# A nanobody against a TlpA family protein disulfide reductase

The target, a gammaproteobacterial TlpA family reductase: MNRLLRPVVPMLLFACCVAQPVVAEPADFTLQDLSGKPVSLSDFRGRWVVVNFWASWCSPCVREIPELVTFQSNHPDVRVIGINFEEGSARDAAEFLRPFAVNFPNLKIGSMPLAPFEPLEGLPTTAIVDPDGEMVERYLGPMNAANLAATLARHADRSGGPE

The starting nanobody: QVQLQESGGGLVQAGGSLRLSCTTSGLTFRNPTISWFRQAPGEEREFVGAIVTGMGRTDYADSVKGRFTISRDNAKNTFYLQMNSLKTEDTAVYYCAAKDSEGIRFFGPPDYWGQGTQVTVSS

In silico complex, binder last:
């Protein structure tokens, strides 16, 4: 009379699936900031992140710094992160940045290439990372605050816009 | 005037080693990209490797990875190509080249070329 109600189920199906974890991982890195404290890209999940690669000897990078400061001031919900991408010490990079009064963290590049951002084709390079950690754009050349804002708006509309 | 001068070429037996030098002068920027290229008779010039100076990043053609190393002597504006485990197919004229830019683009057509140095690997 009774169906043997073991919902045995199928439930066990889930077990099989567990054996196949083929998931593309979001972008991540951990680097030291210029005072030596570790900072990870994954600390900023849930926010749009602008990753800017620069060097003190790169004149167009240096001209871009005030535009990044302006952008960060106008977009507190976005995280700008500078990567000092040159040989030399974190102290030298910090001293170089002092007159710019930067309002975003700067990290010192390590010896390991940063996938998926490297290899770089040149400097400055700006990468846009979405709130889930996916790199959605990489741009070579200086940007101004307005162009950066427009770029972010285009990506945000595509990923979060209702209809 | 920019000058690139290669030296250190010669005849070497297969399995041997050779170090090429590239001495630079007259470059505008402190951190150019220095590249090595080679050309065998009747072949097109091919990329061997590069160093983006000031950043400590190198890149190599697959055919030479693990055997060739690029380094810099900052005190003398001299760059080296250390070639180990040489094969007869490494026989070519080797060229040093520079891309003298302020960091917008590290790679692409070099701005300056050396005159080349012959490397001959005998079996």
């Amino acid at each position: 009379m009774n169906r043997l109600l073991r919902p045995v189920v199928p439930m066990l199906l889930f077990a099989c699936c567990v054996a196949q974890p083929v998931v593309a991982e979001p972008a991540d890195f951990t680097l030291q900031d210029l005072s030596g404290k570790p900072v990870s890209l994954s600390d900023f999940r849930g926010r749009w992140v602008v990753v800017n690669f620069w060097a003190s000897w790169c004149s167009p990078c240096v001209r871009e710094i005030p535009e990044l400061v302006t952008f960060q001031s106008n977009h507190p919900d976005v995280r700008v992160i500078g990567i000092n991408f040159e040989e030399g010490s974190a102290r030298d990079a910090a001293e170089f940045l002092r007159p710019f009064a930067v309002n975003f963290p700067n990290l010192k590049i390590g010896s390991m290439p940063l996938a998926p951002f490297e290899p770089l084709e040149g400097l400055p390079t700006t990468a846009i990372v979405d709130p889930d950690g996916e790199m959605v754009e990489r741009y070579l050349g200086p940007m101004n605050a307005a162009n950066l804002a427009a770029t972010l708006a285009r990506h945000a509309d595509r990923s979060g816009g209702p209809e | 005037q920019v000058q690139l001068q290669e030296s250190g070429g010669g005849l070497v037996q297969a399995g041997g080693s050779l170090r090429l030098s590239c001495t630079t002068s007259g470059l505008t920027f402190r951190n150019p990209t220095i590249s090595w290229f080679r050309q065998a008779p009747g072949e097109e010039r091919e990329f061997v490797g590069a160093i983006v100076t000031g950043m400590g990043r190198t890149d190599y053609a697959d055919s030479v990875k693990g055997r060739f190393t690029i380094s810099r002597d900052n005190a003398k504006n001299t760059f080296y190509l250390q070639m180990n485990s040489l094969k007869t197919e490494d026989t070519a004229v080797y060229y040093c080249a520079a891309k003298d830019s302020e960091g917008i683009r590290f790679f692409g057509p070099p701005d300056y070329w050396g005159q080349g140095t012959q490397v001959t690997v005998s079996s």

The site spans the target's Trp57 and Pro60, the loop from Phe85 to Glu87, and much of the stretch from Gly110 to Leu123. Both chains are numbered sequentially, without an antibody numbering scheme. All structures and binding effects are computed, so experiments might show otherwise. Each round changes the baseline, the best nanobody so far.

## CDR2 and the start of CDR3

Round 1 makes M55L + G56R + E102P. In the baseline, Met55 packs against target Trp57 and Phe85, the Gly56 backbone hydrogen-bonds to target Glu87, and Glu102 hydrogen-bonds to target Ser59. Predicted affinity falls sharply, and the variant has no reliable pose. Proline cannot reproduce glutamate's side-chain hydrogen bonding, but any of the three changes could be responsible.

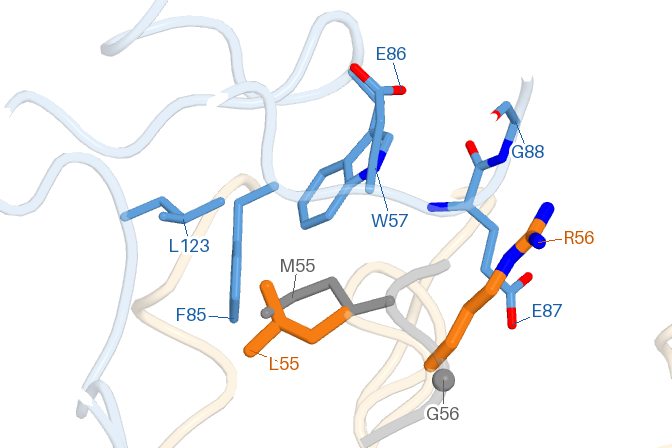
M55L and G56R overlaid on the baseline pose near target Trp57, Phe85 and Glu87, with old side chains gray, new ones orange and target residues blue. Dashes in these pictures mark polar contacts in a single prediction; a bond that most other predictions lack is treated as absent in the text.

Round 2 tries E102R + G103I + R105T. Besides the Glu102 contact, this involves a backbone hydrogen bond from Gly103 to target Leu123 and a salt bridge from Arg105 to target Glu121. The modelled interaction gets much weaker, with no settled binding mode. Threonine lacks the charge for that bridge, and isoleucine may crowd the backbone pairing.

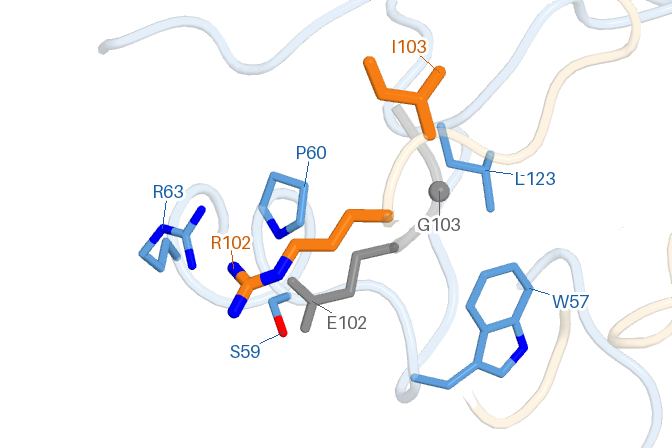
E102R and G103I overlaid on the baseline pose near target Ser59, Pro60 and Leu123.

Round 3, G54H + E102V, again replaces the partner of target Ser59, along with a glycine that bonds backbone to backbone with target Glu87. The pair is predicted to be strongly deleterious, and its placement is uncertain. The close backbone approach may leave little room for a ring.

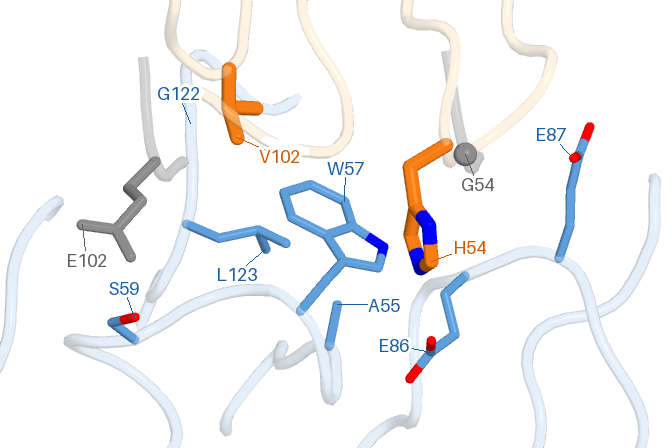
G54H and E102V overlaid on the baseline pose near target Trp57, Ser59 and Glu87.

Round 4 tests the same two contacts with G54W + E102W. Predicted affinity again drops steeply, and no dependable pose emerges. Bulk at 54, loss of the carboxylate at 102, or both could explain this.

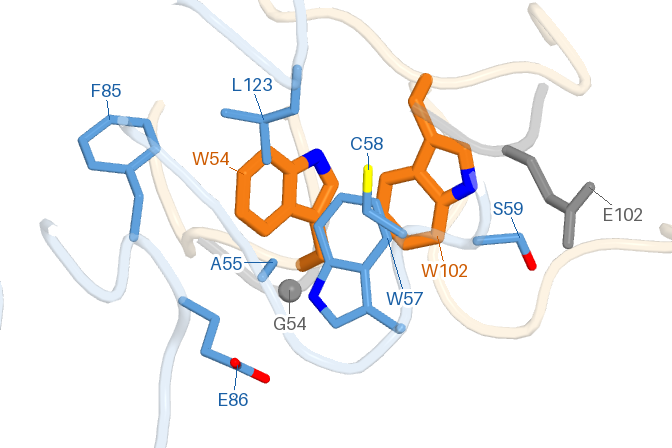
G54W and E102W overlaid on the baseline pose near target Trp57, Ser59 and Phe85.

## CDR3 along the target's Leu120 to Leu123 loop

Round 5 combines G103S + R105L + F106L. Gly103 and Arg105 hold target Leu123 and Glu121, while Phe106 lies along that whole loop and pairs its backbone with Glu121. The set is predicted to destabilize the complex, leaving the pose unresolved. Losing both a positive charge and a flat aromatic surface is a plausible cause.

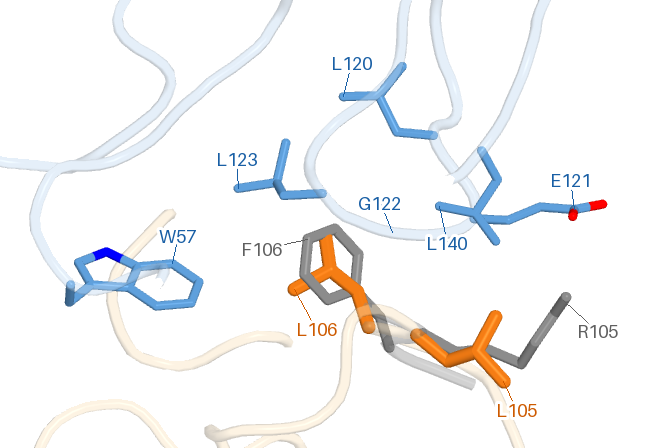
R105L and F106L beside target Leu120, Glu121, Gly122 and Leu123.

Round 6, I104V + F106W, alters the same ring and an isoleucine that rests on target Pro60 and pairs its backbone with target Leu123. The modelled interaction weakens greatly, and the nanobody cannot be placed with confidence. The larger indole may fit the loop poorly.

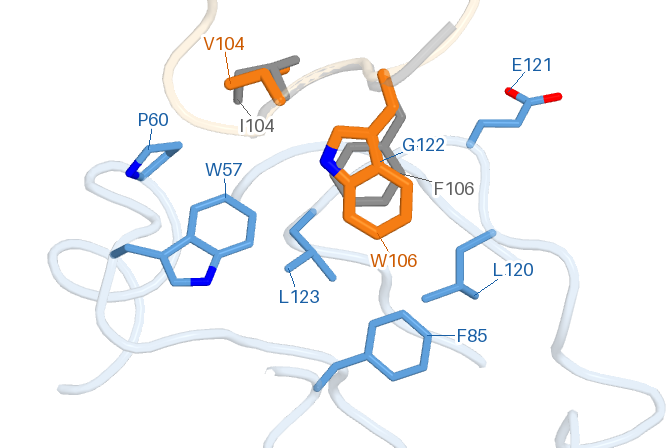
I104V and F106W near target Pro60, Glu121 and Leu123.

Round 7 pairs R57K + F106Y, revisiting the ring on the target loop. Binder Arg57 lies against target Phe85, hydrogen-bonds to the target Gly110 backbone and forms a salt bridge with target Glu118. Conservative as they look, the changes are predicted to be highly deleterious, and no clear pose results. Lysine offers fewer hydrogen-bonding groups, and tyrosine's hydroxyl may lack a partner.

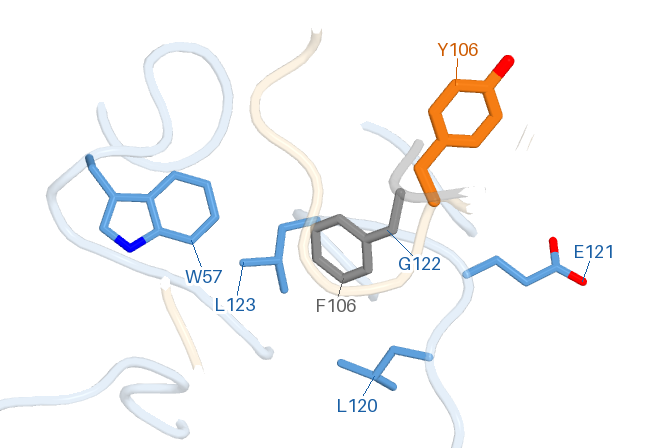
F106Y overlaid on the baseline pose beside target Leu120 to Leu123.

## CDR1 and CDR2 around target Trp57 and Glu87

Round 8 makes N31G + G56R. Asn31 packs against target Trp57, and Gly56 offers its backbone to target Glu87. Predicted affinity rises, and this becomes the baseline. Gly31 only grazes the tryptophan, but Arg56 packs against Glu87 and forms a salt bridge with it, while binder Glu102 gains packing on target Ser59. The charge pairing may help, although its effect is not isolated. Evidently G56R alone does not explain round 1.

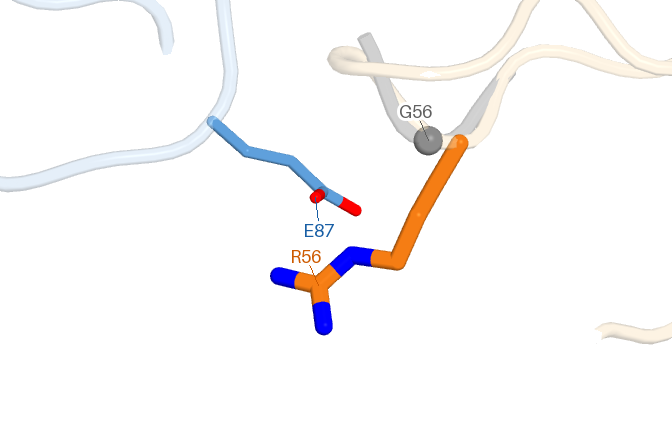
G56R beside target Glu87.

Round 9, G54Y + R56N, changes two partners of target Glu87, one through its backbone and one through its charge. This is predicted to destabilize the complex severely, and the pose becomes unreliable. The salt bridge is no longer possible, and a third ring at 54 fares like the others, suggesting limited space.

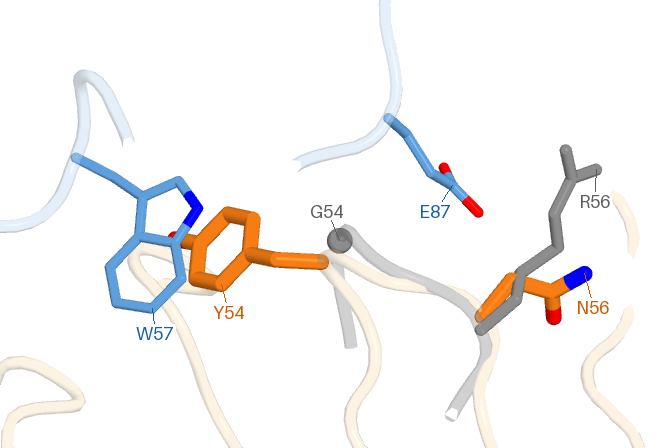
G54Y and R56N near target Trp57 and Glu87.

Round 10 introduces G31L + R57I. Gly31 brushes target Trp57, while binder Arg57 engages target Phe85 and Glu118. The modelled interaction gets far weaker, with no trustworthy placement. Isoleucine could supply packing but cannot pair with the acid, a likely cost.

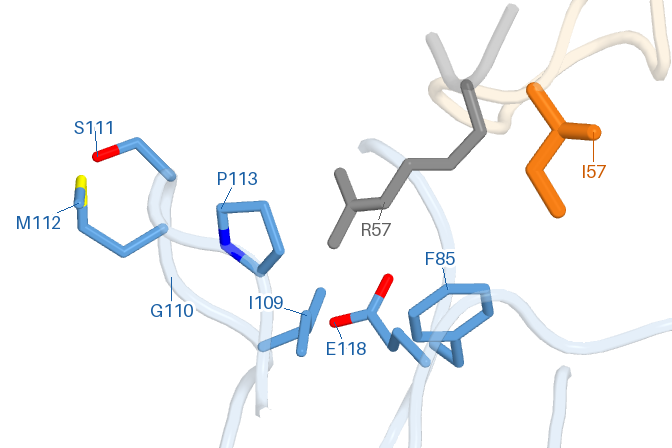
R57I among target Phe85, Gly110 and Glu118.

## The nonpolar contacts and their neighbours

Round 11 makes G31S + I104V + D111E. Gly31 skims target Trp57, Ile104 contacts target Pro60 and Leu123, and Asp111 has no lasting target contact. Predicted affinity falls. Yet Ser31 packs on Trp57, Val104 keeps its contacts and adds target Leu140, and Glu111 still has no steady partner. These contacts do not explain the loss.

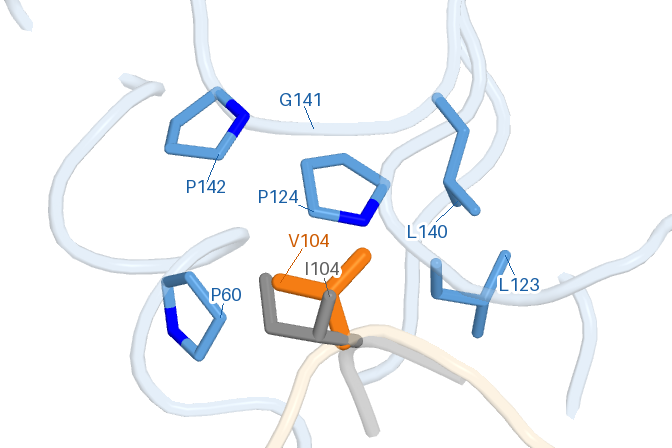
I104V near target Pro60, Leu123 and Leu140.

Round 12 tries M55R + F106L. Met55 sits against target Trp57 and Phe85; Phe106 now touches Phe85 as well as the target loop. The changes are predicted to be strongly deleterious, and the binding mode is undefined. Placing a charge at this nonpolar patch while removing a ring may undermine the packing.

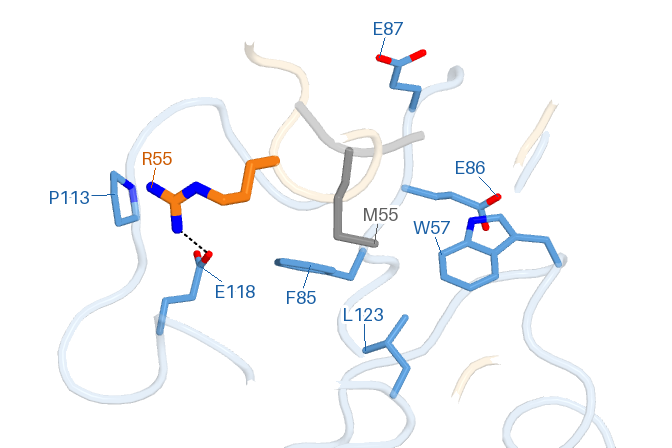
M55R near target Trp57, Phe85 and Glu87.

Round 13 combines V52I + M55V + I104V. Val52 has no steady target contact, Met55 touches target Trp57 and Phe85, and Ile104 meets target Pro60 and Leu123. The set is predicted to stabilize the complex and is carried forward. Val55 packs on target Phe85 and Glu86, Val104 preserves its contacts, and Ile52 makes no lasting ones. A compact side chain may suit 55, though the credit cannot be divided.

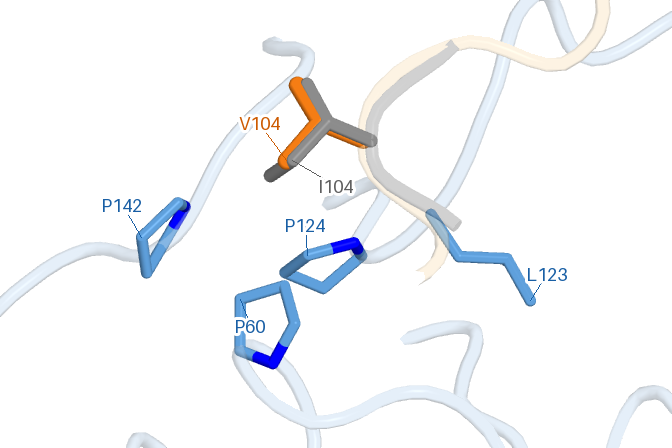
I104V near target Pro60, Leu123 and Pro142.

Round 14, G31Y + G103L, enlarges two glycines that lightly touch target Trp57 and Leu123, respectively. The modelled interaction gets weaker. Tyr31 packs against the tryptophan, but Leu103 finds no steady partner. As with isoleucine and serine, a side chain at 103 may disturb the loop's shape.

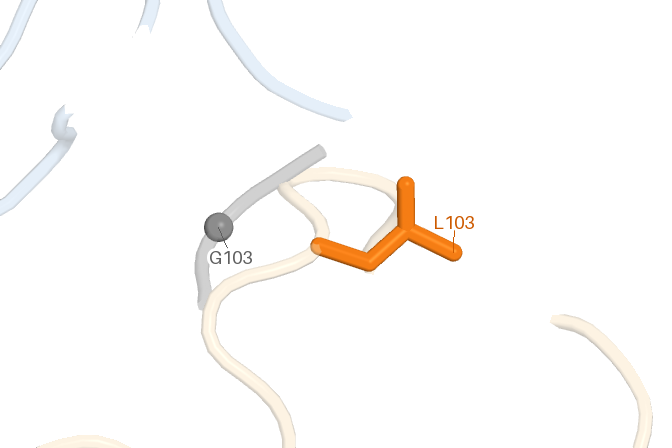
G103L, with the baseline nanobody overlaid on the new pose.

Round 15 makes R56G + V104F. Arg56 now only packs against target Glu87, and Val104 contacts target Pro60 and Leu123. Predicted affinity rises, giving a new baseline. Gly56 hardly reaches Glu87, Phe104 retains both contacts, and binder Arg57 gains hydrogen bonds to the backbone of target Ser111 and Met112. Aromatic rings pack well on proline, and glycine may let CDR2 settle, but neither effect is isolated.

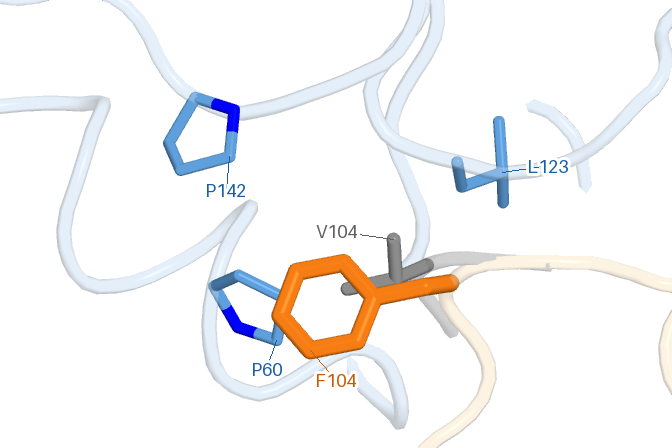
V104F near target Pro60, Leu123 and Pro142.

## The interface as a whole

The best design comes from round 15: QVQLQESGGGLVQAGGSLRLSCTTSGLTFRGPTISWFRQAPGEEREFVGAIITGVGRTDYADSVKGRFTISRDNAKNTFYLQMNSLKTEDTAVYYCAAKDSEGFRFFGPPDYWGQGTQVTVSS

It differs from the start by N31G + V52I + M55V + I104F, with glycine restored at 56. Its predicted affinity is far higher, and its interface is modelled with confidence.

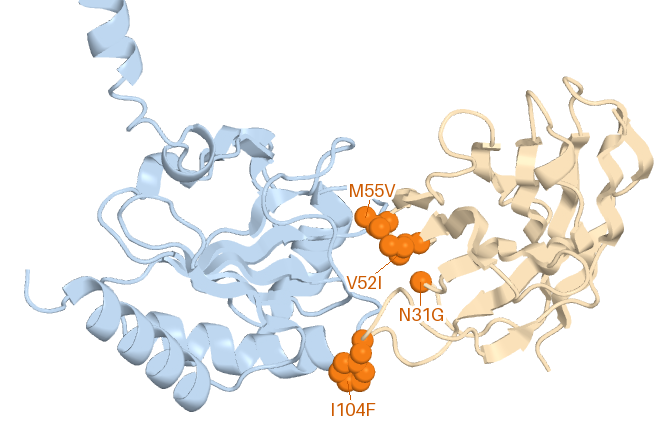
The final complex, with the target pale blue, the nanobody pale orange and side chains that differ from the start as orange spheres.

The predictions favor backbone pairing supported by nonpolar packing. Binder Gly54, Phe104 and Phe106 hydrogen-bond to the backbone of target Glu87, Leu123 and Glu121, respectively. Phe104 also covers target Pro60, while compact Val55 and aromatic Phe106 pack against target Phe85.

They also favor arginines facing the target's acids: binder Arg57 with Glu118, Arg105 with Glu121, and framework Arg72 with Glu87. Binder Arg57 additionally bonds to the target backbone from Gly110 to Met112, and binder Arg30 contacts target Ser56 and Trp57. Arginine at binder position 56 is dispensable.

The predictions argue against enlarging binder Gly31, Gly54 or Gly103, placing leucine or arginine at 55, and replacing Arg57, Glu102, Arg105 or Phe106, even with close relatives. Because every round combines changes, these cautions are patterns across variants, not isolated effects.